Shaping a nanobody against an AAA+ ATPase domain

A tyrosine on a loop is the landmark of this site on an AAA+ ATPase domain-containing protein. An aspartate and a histidine follow it, and nearby helices mix charged and hydrophobic side chains.

The target sequence: MRSDKIVSMPGATQAPQQTTGVCEDHGQFSQKLTVIFGKEFRTTCPECQRIHAEEEKTRSQAHEAALAQLHMAQKLGAALIPKRFAGKTFAGYIADTAEQQKALKTCIRYAAEFKQIAAAGRCLLLLGKPGTGKTHLSVAVANEIMAKSSDTAVYRTIGSVLQAIRATYDHTSDQSESQILSSLISPSLLILDEIGVSKEKPSDFELTTLFAIINGRYEELRPTVIVSNLDAKALASAIGERCADRLREGGVIVIPFEWESQRGKEGF

The starting nanobody: EVQLVESGGGQVETGGSLRLSCQASGSISSIGMTAWFRQRPGKEREFVATIWIGSGITTYGSSVKGRFTISRDNAKSTVYLQMNSLKPEDTAVYYCYAVSKRPDSWGQGTQVTVSS

The predicted pose of the binder on its target:
Amino acid sequence: MRSDKIVSMPGATQAPQQTTGVCEDHGQFSQKLTVIFGKEFRTTCPECQRIHAEEEKTRSQAHEAALAQLHMAQKLGAALIPKRFAGKTFAGYIADTAEQQKALKTCIRYAAEFKQIAAAGRCLLLLGKPGTGKTHLSVAVANEIMAKSSDTAVYRTIGSVLQAIRATYDHTSDQSESQILSSLISPSLLILDEIGVSKEKPSDFELTTLFAIINGRYEELRPTVIVSNLDAKALASAIGERCADRLREGGVIVIPFEWESQRGKEGF
Amino acid sequence: EVQLVESGGGQVETGGSLRLSCQASGSISSIGMTAWFRQRPGKEREFVATIWIGSGITTYGSSVKGRFTISRDNAKSTVYLQMNSLKPEDTAVYYCYAVSKRPDSWGQGTQVTVSS
């Protein structure tokens, strides 16, 4: 039974009336009837509205998750992390001793506090014996930072950087010198691996390249992770005092890796 | 192969200025990063300044920053080092250095002497 009383004043909106509606799926419900300019407007089934709102929320959440996965895939493609290390996580690092646990904990904290780390331009140095998990932890830091924020990371060995730059001086190269240097200065985090591993004395080209990269990142407050088999004293001598000063600014974190090789334990 | 020839060296009094030139010849289309190094009496060769051809980035050694300027004239295939406010400790042989696809090239050097 319908109330058909009509307001005699033209164009007036009547106060909402309570009626009973019927939903084929959910039964009777309390319905508001509003008449605006002689047209009836009825509220719909509240259970249908709830279901539709939940479906739209689920669809919106699935869309956002798909975009996040796409953005992460794009960052990983640009990170240049070798396939051998691509899946390295903190959970995958074997930390049997107090020293290994301290190194792991320090790297976890570095990644978790990366906003404050970056605001200070605070660099991380992973230094010591080969096969001790330095590259593993450096990649785990990069992966964690990229997964939890819009931050980007790039991994390079210094040798590959020098080779790529030299290649730009050939007409056959698809990249320019500017593109390579920008790709090393602009990421939120840069990992430079194998510093000092291939030579007893770095070439002048290596030293000037390191200066350009480290100073460019220093000026932009972009932290650098250095991975090297050298200890802190030998590293400072190998890269020169100005480079070392740039890395120290903002309270550099140095982690010594002085235990026996973990190569067989990590599935290298 | 790239050949590098330095010029513009000489003697100057403290506080004076000199401009060094590094002329490249040969297969010059392949030259990339160019730099100046110097060897002071009794010292090892040390970095002075760098210019990166593509990006235009320049870097300087701490003892010369603010006083020296590296620049390039592409039309002349020449790199310059403008040295201002010269000090006796700037007395050295100055070498031009260039990176290419092939092995690196060094010039023969030019003497700069700064008198008191």

All structures and effects on binding here are computed, and none has been tested by experiment. Numbering runs sequentially along each chain, without an antibody scheme. Every swap is in the binder, and each variant is compared with the parent, the best design up to that point.

What does I53E do in CDR2? The binder's I53 hydrogen-bonds through its backbone to the target's E177. Predicted affinity decreases, and the variant cannot be placed reliably on the target. A glutamate so close to E177 probably brings charge repulsion.

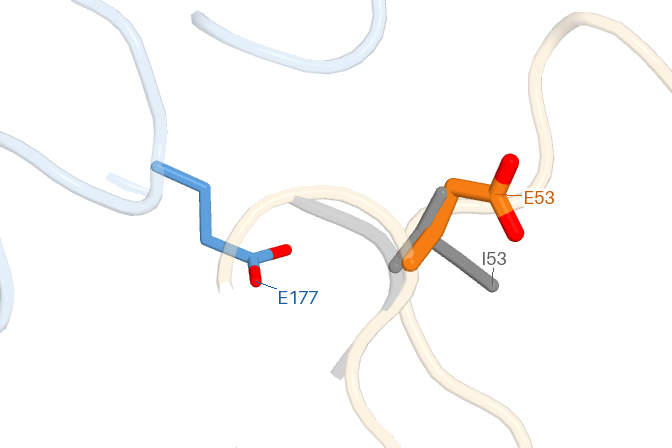
I53E beside the target's E177, with the old side chain gray, the new one orange and target residues blue. Each close-up shows one of several predicted models, with close polar atoms joined by dashes; the description keeps to bonds found in a majority of the models.

How do S30A, V99T and K101G fare together? S30 in CDR1 grazes the target's Y169. In CDR3, V99 rests against the target's R166, Y169 and F205, and K101 forms a salt bridge with its D170. The variant comes out behind in the prediction, with an uncertain pose. Losing the charge pair or making position 99 more polar could each be responsible.

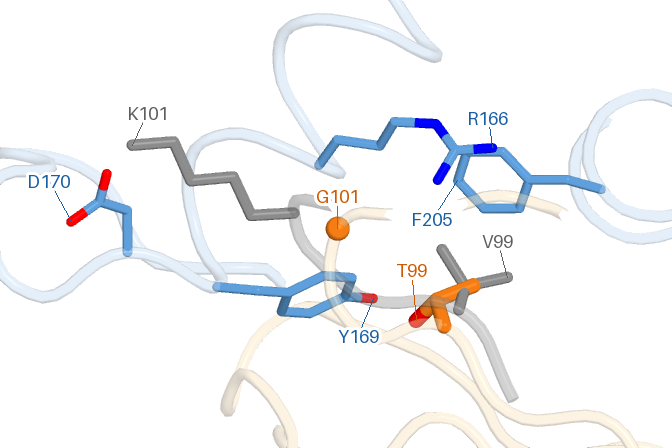
V99T and K101G, laid onto the parent's pose, with the target's R166, Y169, D170 and F205.

What happens with Y97N? This CDR3 tyrosine lies against the target's D204 and hydrogen-bonds to the backbone of its F205. The predicted effect is negative, and no dependable pose emerges. Asparagine is likely too short to supply the ring's surface or reach the same backbone.

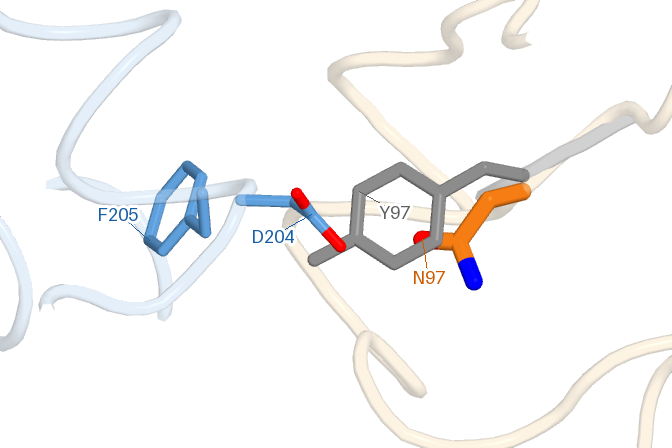
Y97N, laid onto the parent's pose, with the target's D204 and F205.

And S55K, S100Y and K101S? S55 in CDR2 touches the target's S178 and makes a backbone hydrogen bond to E177. S100 bonds through its backbone to the target's R166, while K101 pairs with D170. The combination underperforms in silico and has no settled placement. Crowding at 100 and the missing salt bridge are both plausible causes.

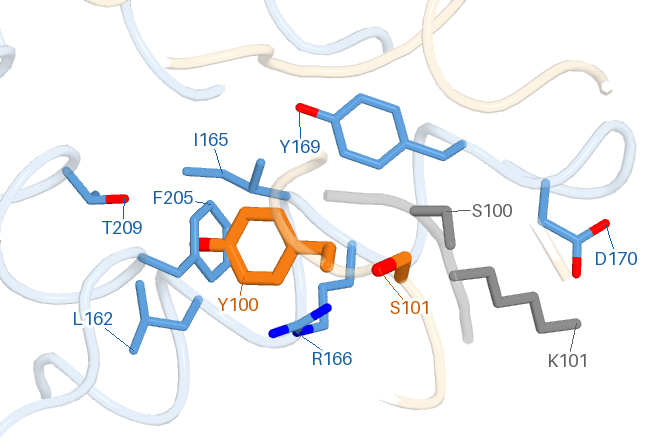
S100Y and K101S, laid onto the parent's pose, with target residues including R166, Y169, D170 and F205.

What about S100W alone? The serine's contact is its backbone bond to the target's R166. Predicted affinity falls, leaving the pose in doubt. Tryptophan has the same backbone atoms, so its bulk may be disturbing how CDR3 sits.

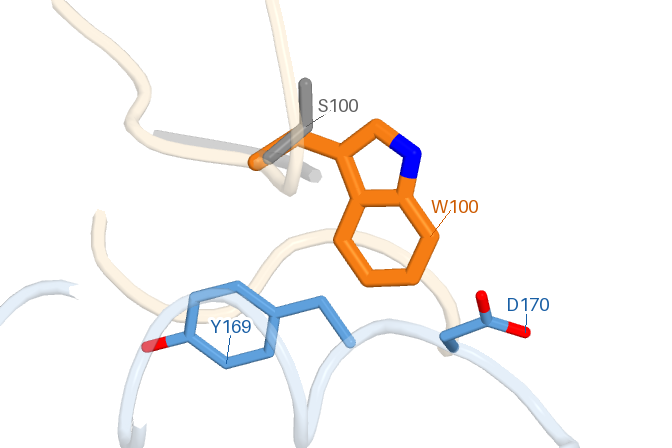
S100W, laid onto the parent's pose, with the target's Y169 and D170.

How does S55F play out? The serine bonds to the target's E177 and touches S178. This variant comes out ahead in the prediction and becomes the parent. F55 itself makes no lasting contact, but the binder's R45 gains a salt bridge with the target's D204, and I53 settles against Y169 and E177. The benefit may come indirectly, from a shift in how the nanobody sits.

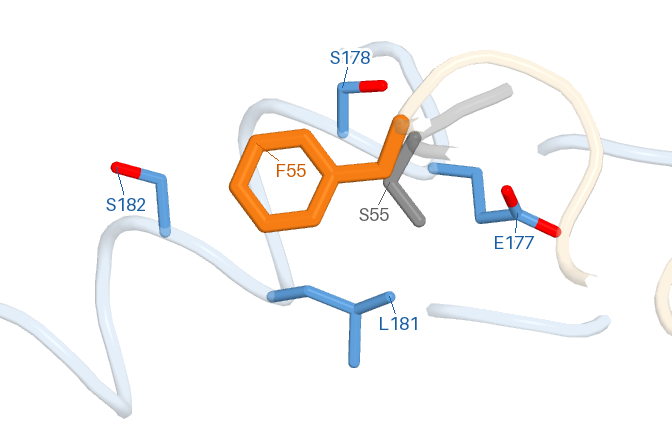
S55F with the target's E177, S178, L181 and S182.

What follows from T50I, F55G and D104G? T50 in CDR2 leans on the target's T208, F55 has no stable partner, and D104 in CDR3 forms a salt bridge with the target's R166. The predicted effect is strongly negative, with no reliable pose. The lost salt bridge is one suspect, though extra bulk at 50 or looser loops from the glycines could contribute.

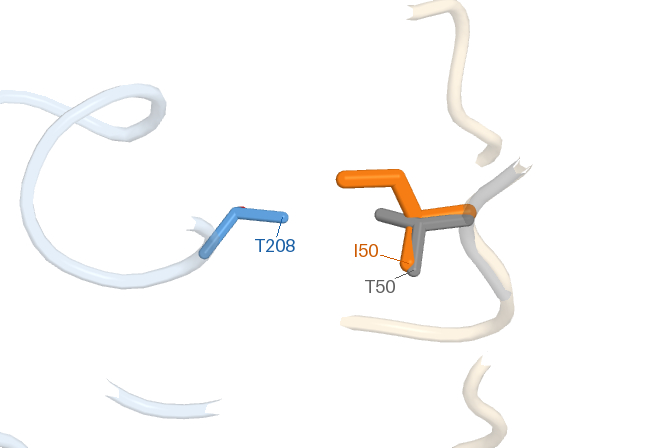
T50I, laid onto the parent's pose, with the target's T208.

How does Y97Q with R102W compare? Y97 lies against the target's D204 and F205 and bonds to the latter's backbone, whereas R102 in CDR3 now only brushes R166. The pair falls far behind in the prediction and cannot be positioned with confidence. Losing the tyrosine fits the Y97N result, although the tryptophan may add its own cost.

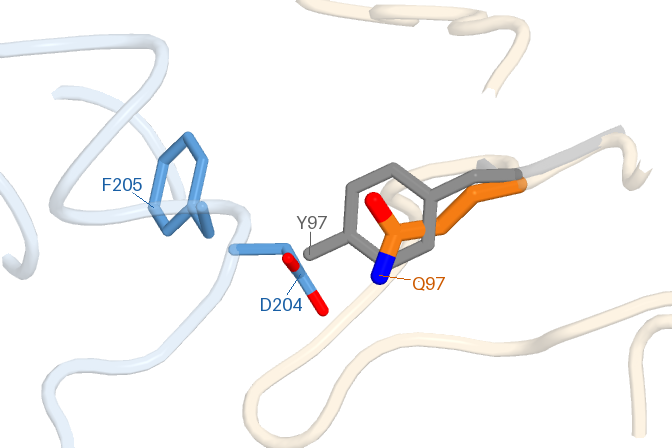
Y97Q, laid onto the parent's pose, with the target's D204 and F205.

What do W52K, Y97V and R102Y bring? W52 in CDR2 spreads over the target's I165, E177, L181, F205, T209 and A212. Y97 contacts D204 and F205, and R102 skims R166. Predicted affinity decreases sharply, and the binding geometry is unresolved. Two aromatic contacts are removed at once, and lysine probably suits the largely hydrophobic patch under position 52 poorly.

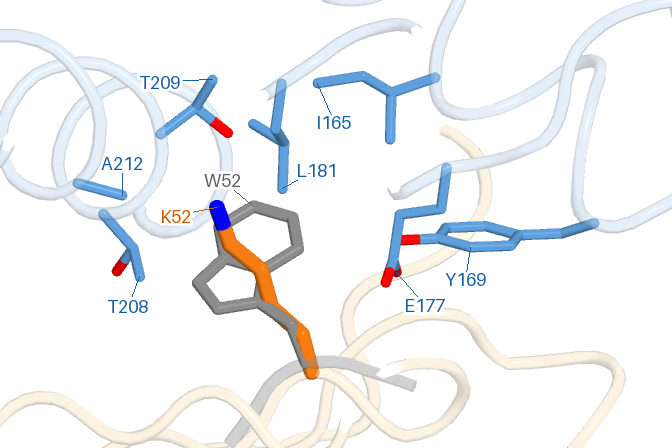
W52K, laid onto the parent's pose, with target residues including I165, E177, L181, T209 and A212.

Where do T50S, F55S and P103D lead? T50 rests on the target's T208, while neither F55 nor the CDR3 residue P103 holds a steady contact. The variant outperforms the parent by a wide margin in silico, and all three swaps carry forward. S55 regains its contacts with the target's E177 and S178, and D103 makes a backbone hydrogen bond to R166. S50 only grazes T208, which W52 now reaches, while T59 meets the target's A212 and K101 its Y169. Since serine at 55 earlier trailed phenylalanine, the gain likely involves making room at 50 or releasing proline's constraint at 103, but neither is isolated.

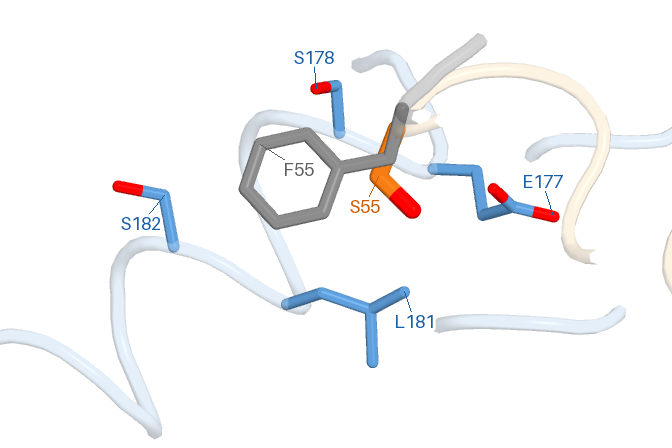
F55S with the target's E177, S178, L181 and S182.

What is the effect of D104Y? The aspartate forms a salt bridge with the target's R166. Predicted affinity drops steeply, and no trustworthy pose remains. This lone swap suggests that the charge pair matters, as the variant containing D104G also hinted, though tyrosine's size may contribute.

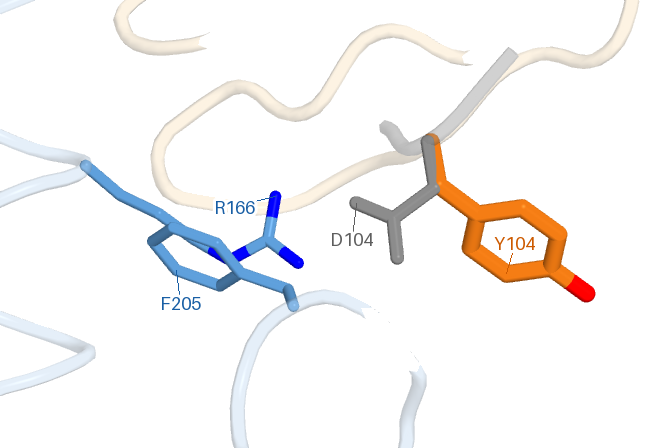
D104Y, laid onto the parent's pose, with the target's R166 and F205.

How about S30V with W52F? S30 now hydrogen-bonds to the backbone of the target's Y169, and W52 covers the patch around L181, T208 and A212. The predicted effect is positive, making this the new parent. V30 nestles against the target's Y169, D170 and H171, and the binder's I28 gains a backbone bond to H171. F52 keeps E177, L181, T209 and A212 but gives up I165, F205 and T208. A closer CDR1 fit may explain the gain, or the smaller ring may help, since the swaps were made together.

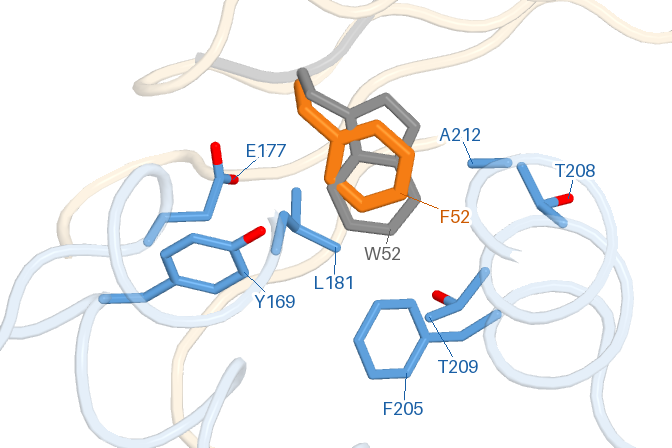
W52F with target residues including E177, L181, T209 and A212.

What does S29K do in CDR1? The serine only brushes the target's H171. Predicted affinity is essentially unchanged, so the parent stays. K29 finds no steady partner, although S55 gains a hydrogen bond to the target's E177. The lysine probably points into solvent.

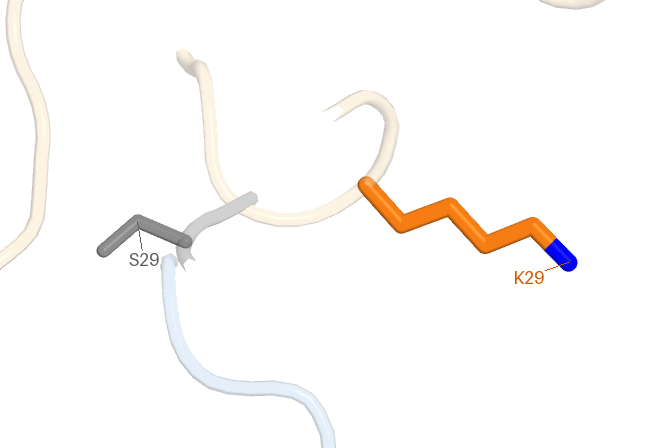
S29K, with the parent laid onto the variant's pose and no target residue near enough to draw.

What comes of V30S, G32I and K101Q? V30 lies along the target's loop from Y169 to H171, G32 in CDR1 skims Y169, and K101 touches Y169 and pairs with D170. The variant underperforms badly in silico, and its pose is uncertain. It gives up a nonpolar contact and a salt bridge while adding bulk near Y169, and any of these could be costly.

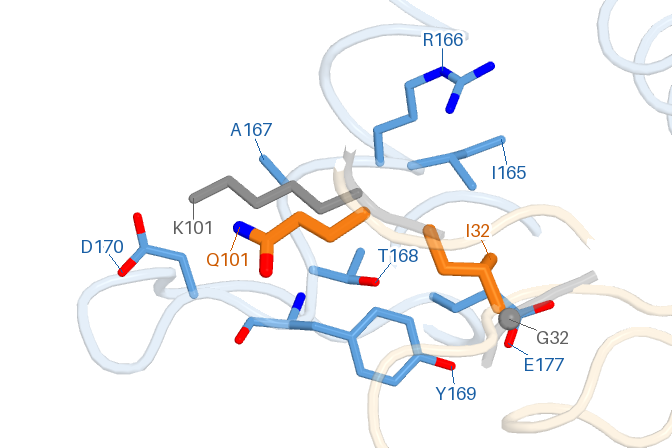
K101Q and G32I with target residues including R166, Y169, D170 and E177.

How do T59L, Y97K and V99M perform? T59 in CDR2 touches the target's F211 and A212, Y97 contacts D204 and F205, and V99 sits against R166, Y169 and F205. The predicted effect is large and negative. L59 keeps only A212, and M99 shifts to D204 and F205. K97 forms a salt bridge with D204, but the binder's R45 loses its own, while I28 loses its bond to H171 and V30 its contact with D170. The new charge pair seems merely to replace an old one as the hold on the target's loop weakens.

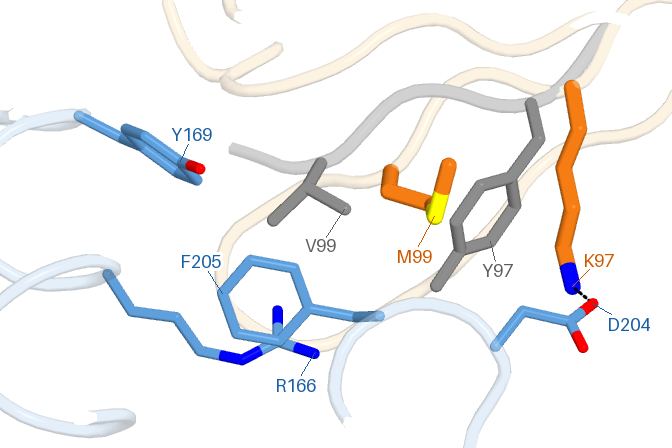
V99M and Y97K with the target's R166, Y169, D204 and F205.

And I53A? The isoleucine rests on the target's Y169 and bonds through its backbone to E177. The prediction comes out about level, and the parent is kept. A53 retains the backbone bond but loses Y169, while S55 gains a bond to E177 and I28 loses its bond to H171. Bulk appears dispensable here, which supports charge as the trouble with I53E.

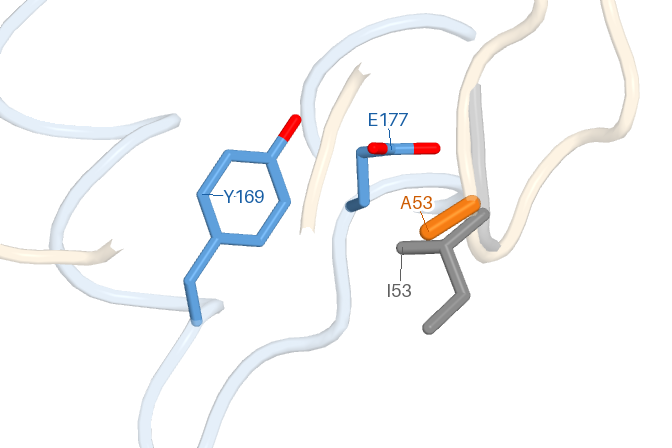
I53A with the target's Y169 and E177.

What results from I28L, S29D and Y97G? I28 makes a backbone bond to the target's H171, S29 grazes it, and Y97 lies against D204 and F205. Predicted affinity decreases. L28 and D29 only skim H171, and G97 hardly reaches F205. The binder's F47 picks up the target's T208, and G54 and S55 gain backbone bonds to S178, apparently too little to offset the missing ring and the lost bond to H171.

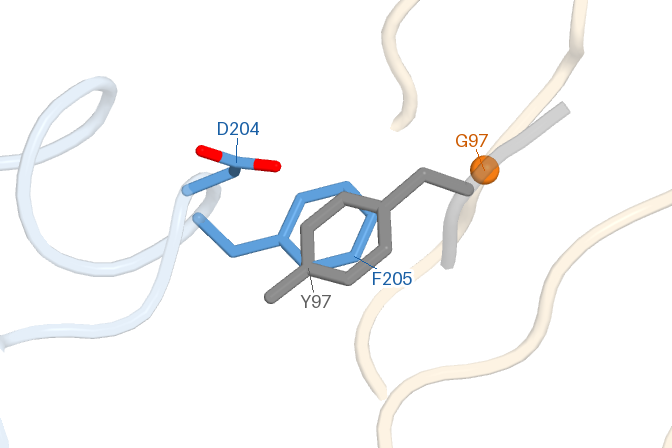
Y97G with the target's D204 and F205.

The best design overall carries S30V, T50S, W52F and P103D. It comes out far ahead of the start in the prediction, with a confidently modeled interface.

Its sequence: EVQLVESGGGQVETGGSLRLSCQASGSISVIGMTAWFRQRPGKEREFVASIFIGSGITTYGSSVKGRFTISRDNAKSTVYLQMNSLKPEDTAVYYCYAVSKRDDSWGQGTQVTVSS

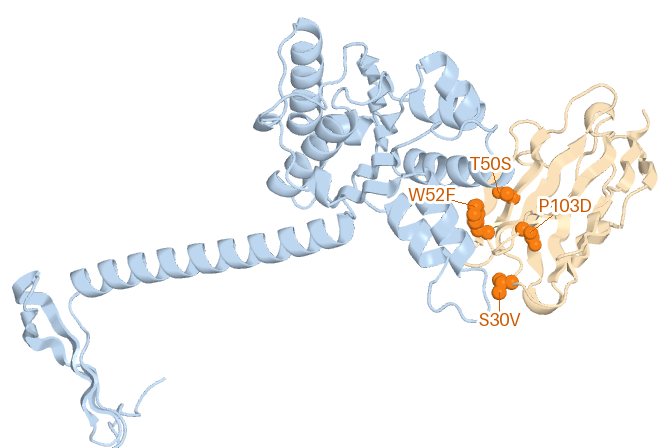
The final complex, with the target pale blue, the binder pale orange and side chains that differ from the start as orange spheres.

So what does this target want from a binder? The predictions most clearly favor tyrosine at binder position 97, against the target's D204 and F205, and aspartate at 104, opposite R166. They also favor keeping K101 opposite the target's D170 and the compact, nonpolar V99 beside Y169 and F205, though these were only changed alongside other swaps. In the framework, F37, R45 and W106 surround the target's D204 but were never varied.

In CDR2, the predictions favor an aromatic ring at 52 over the target's L181 and A212, with the backbone of 53 to 55 bonding to E177. Valine at 30 along the target's Y169 loop, serine at 50 and aspartate at 103 belong to favored combinations, without individual credit. Position 29 accepts lysine and 53 accepts alanine. The changes the predictions disfavor are a negative charge at 53, a bulky ring at 100, and removing the tyrosine at 97 or the charges that pair with the target's R166 and D170.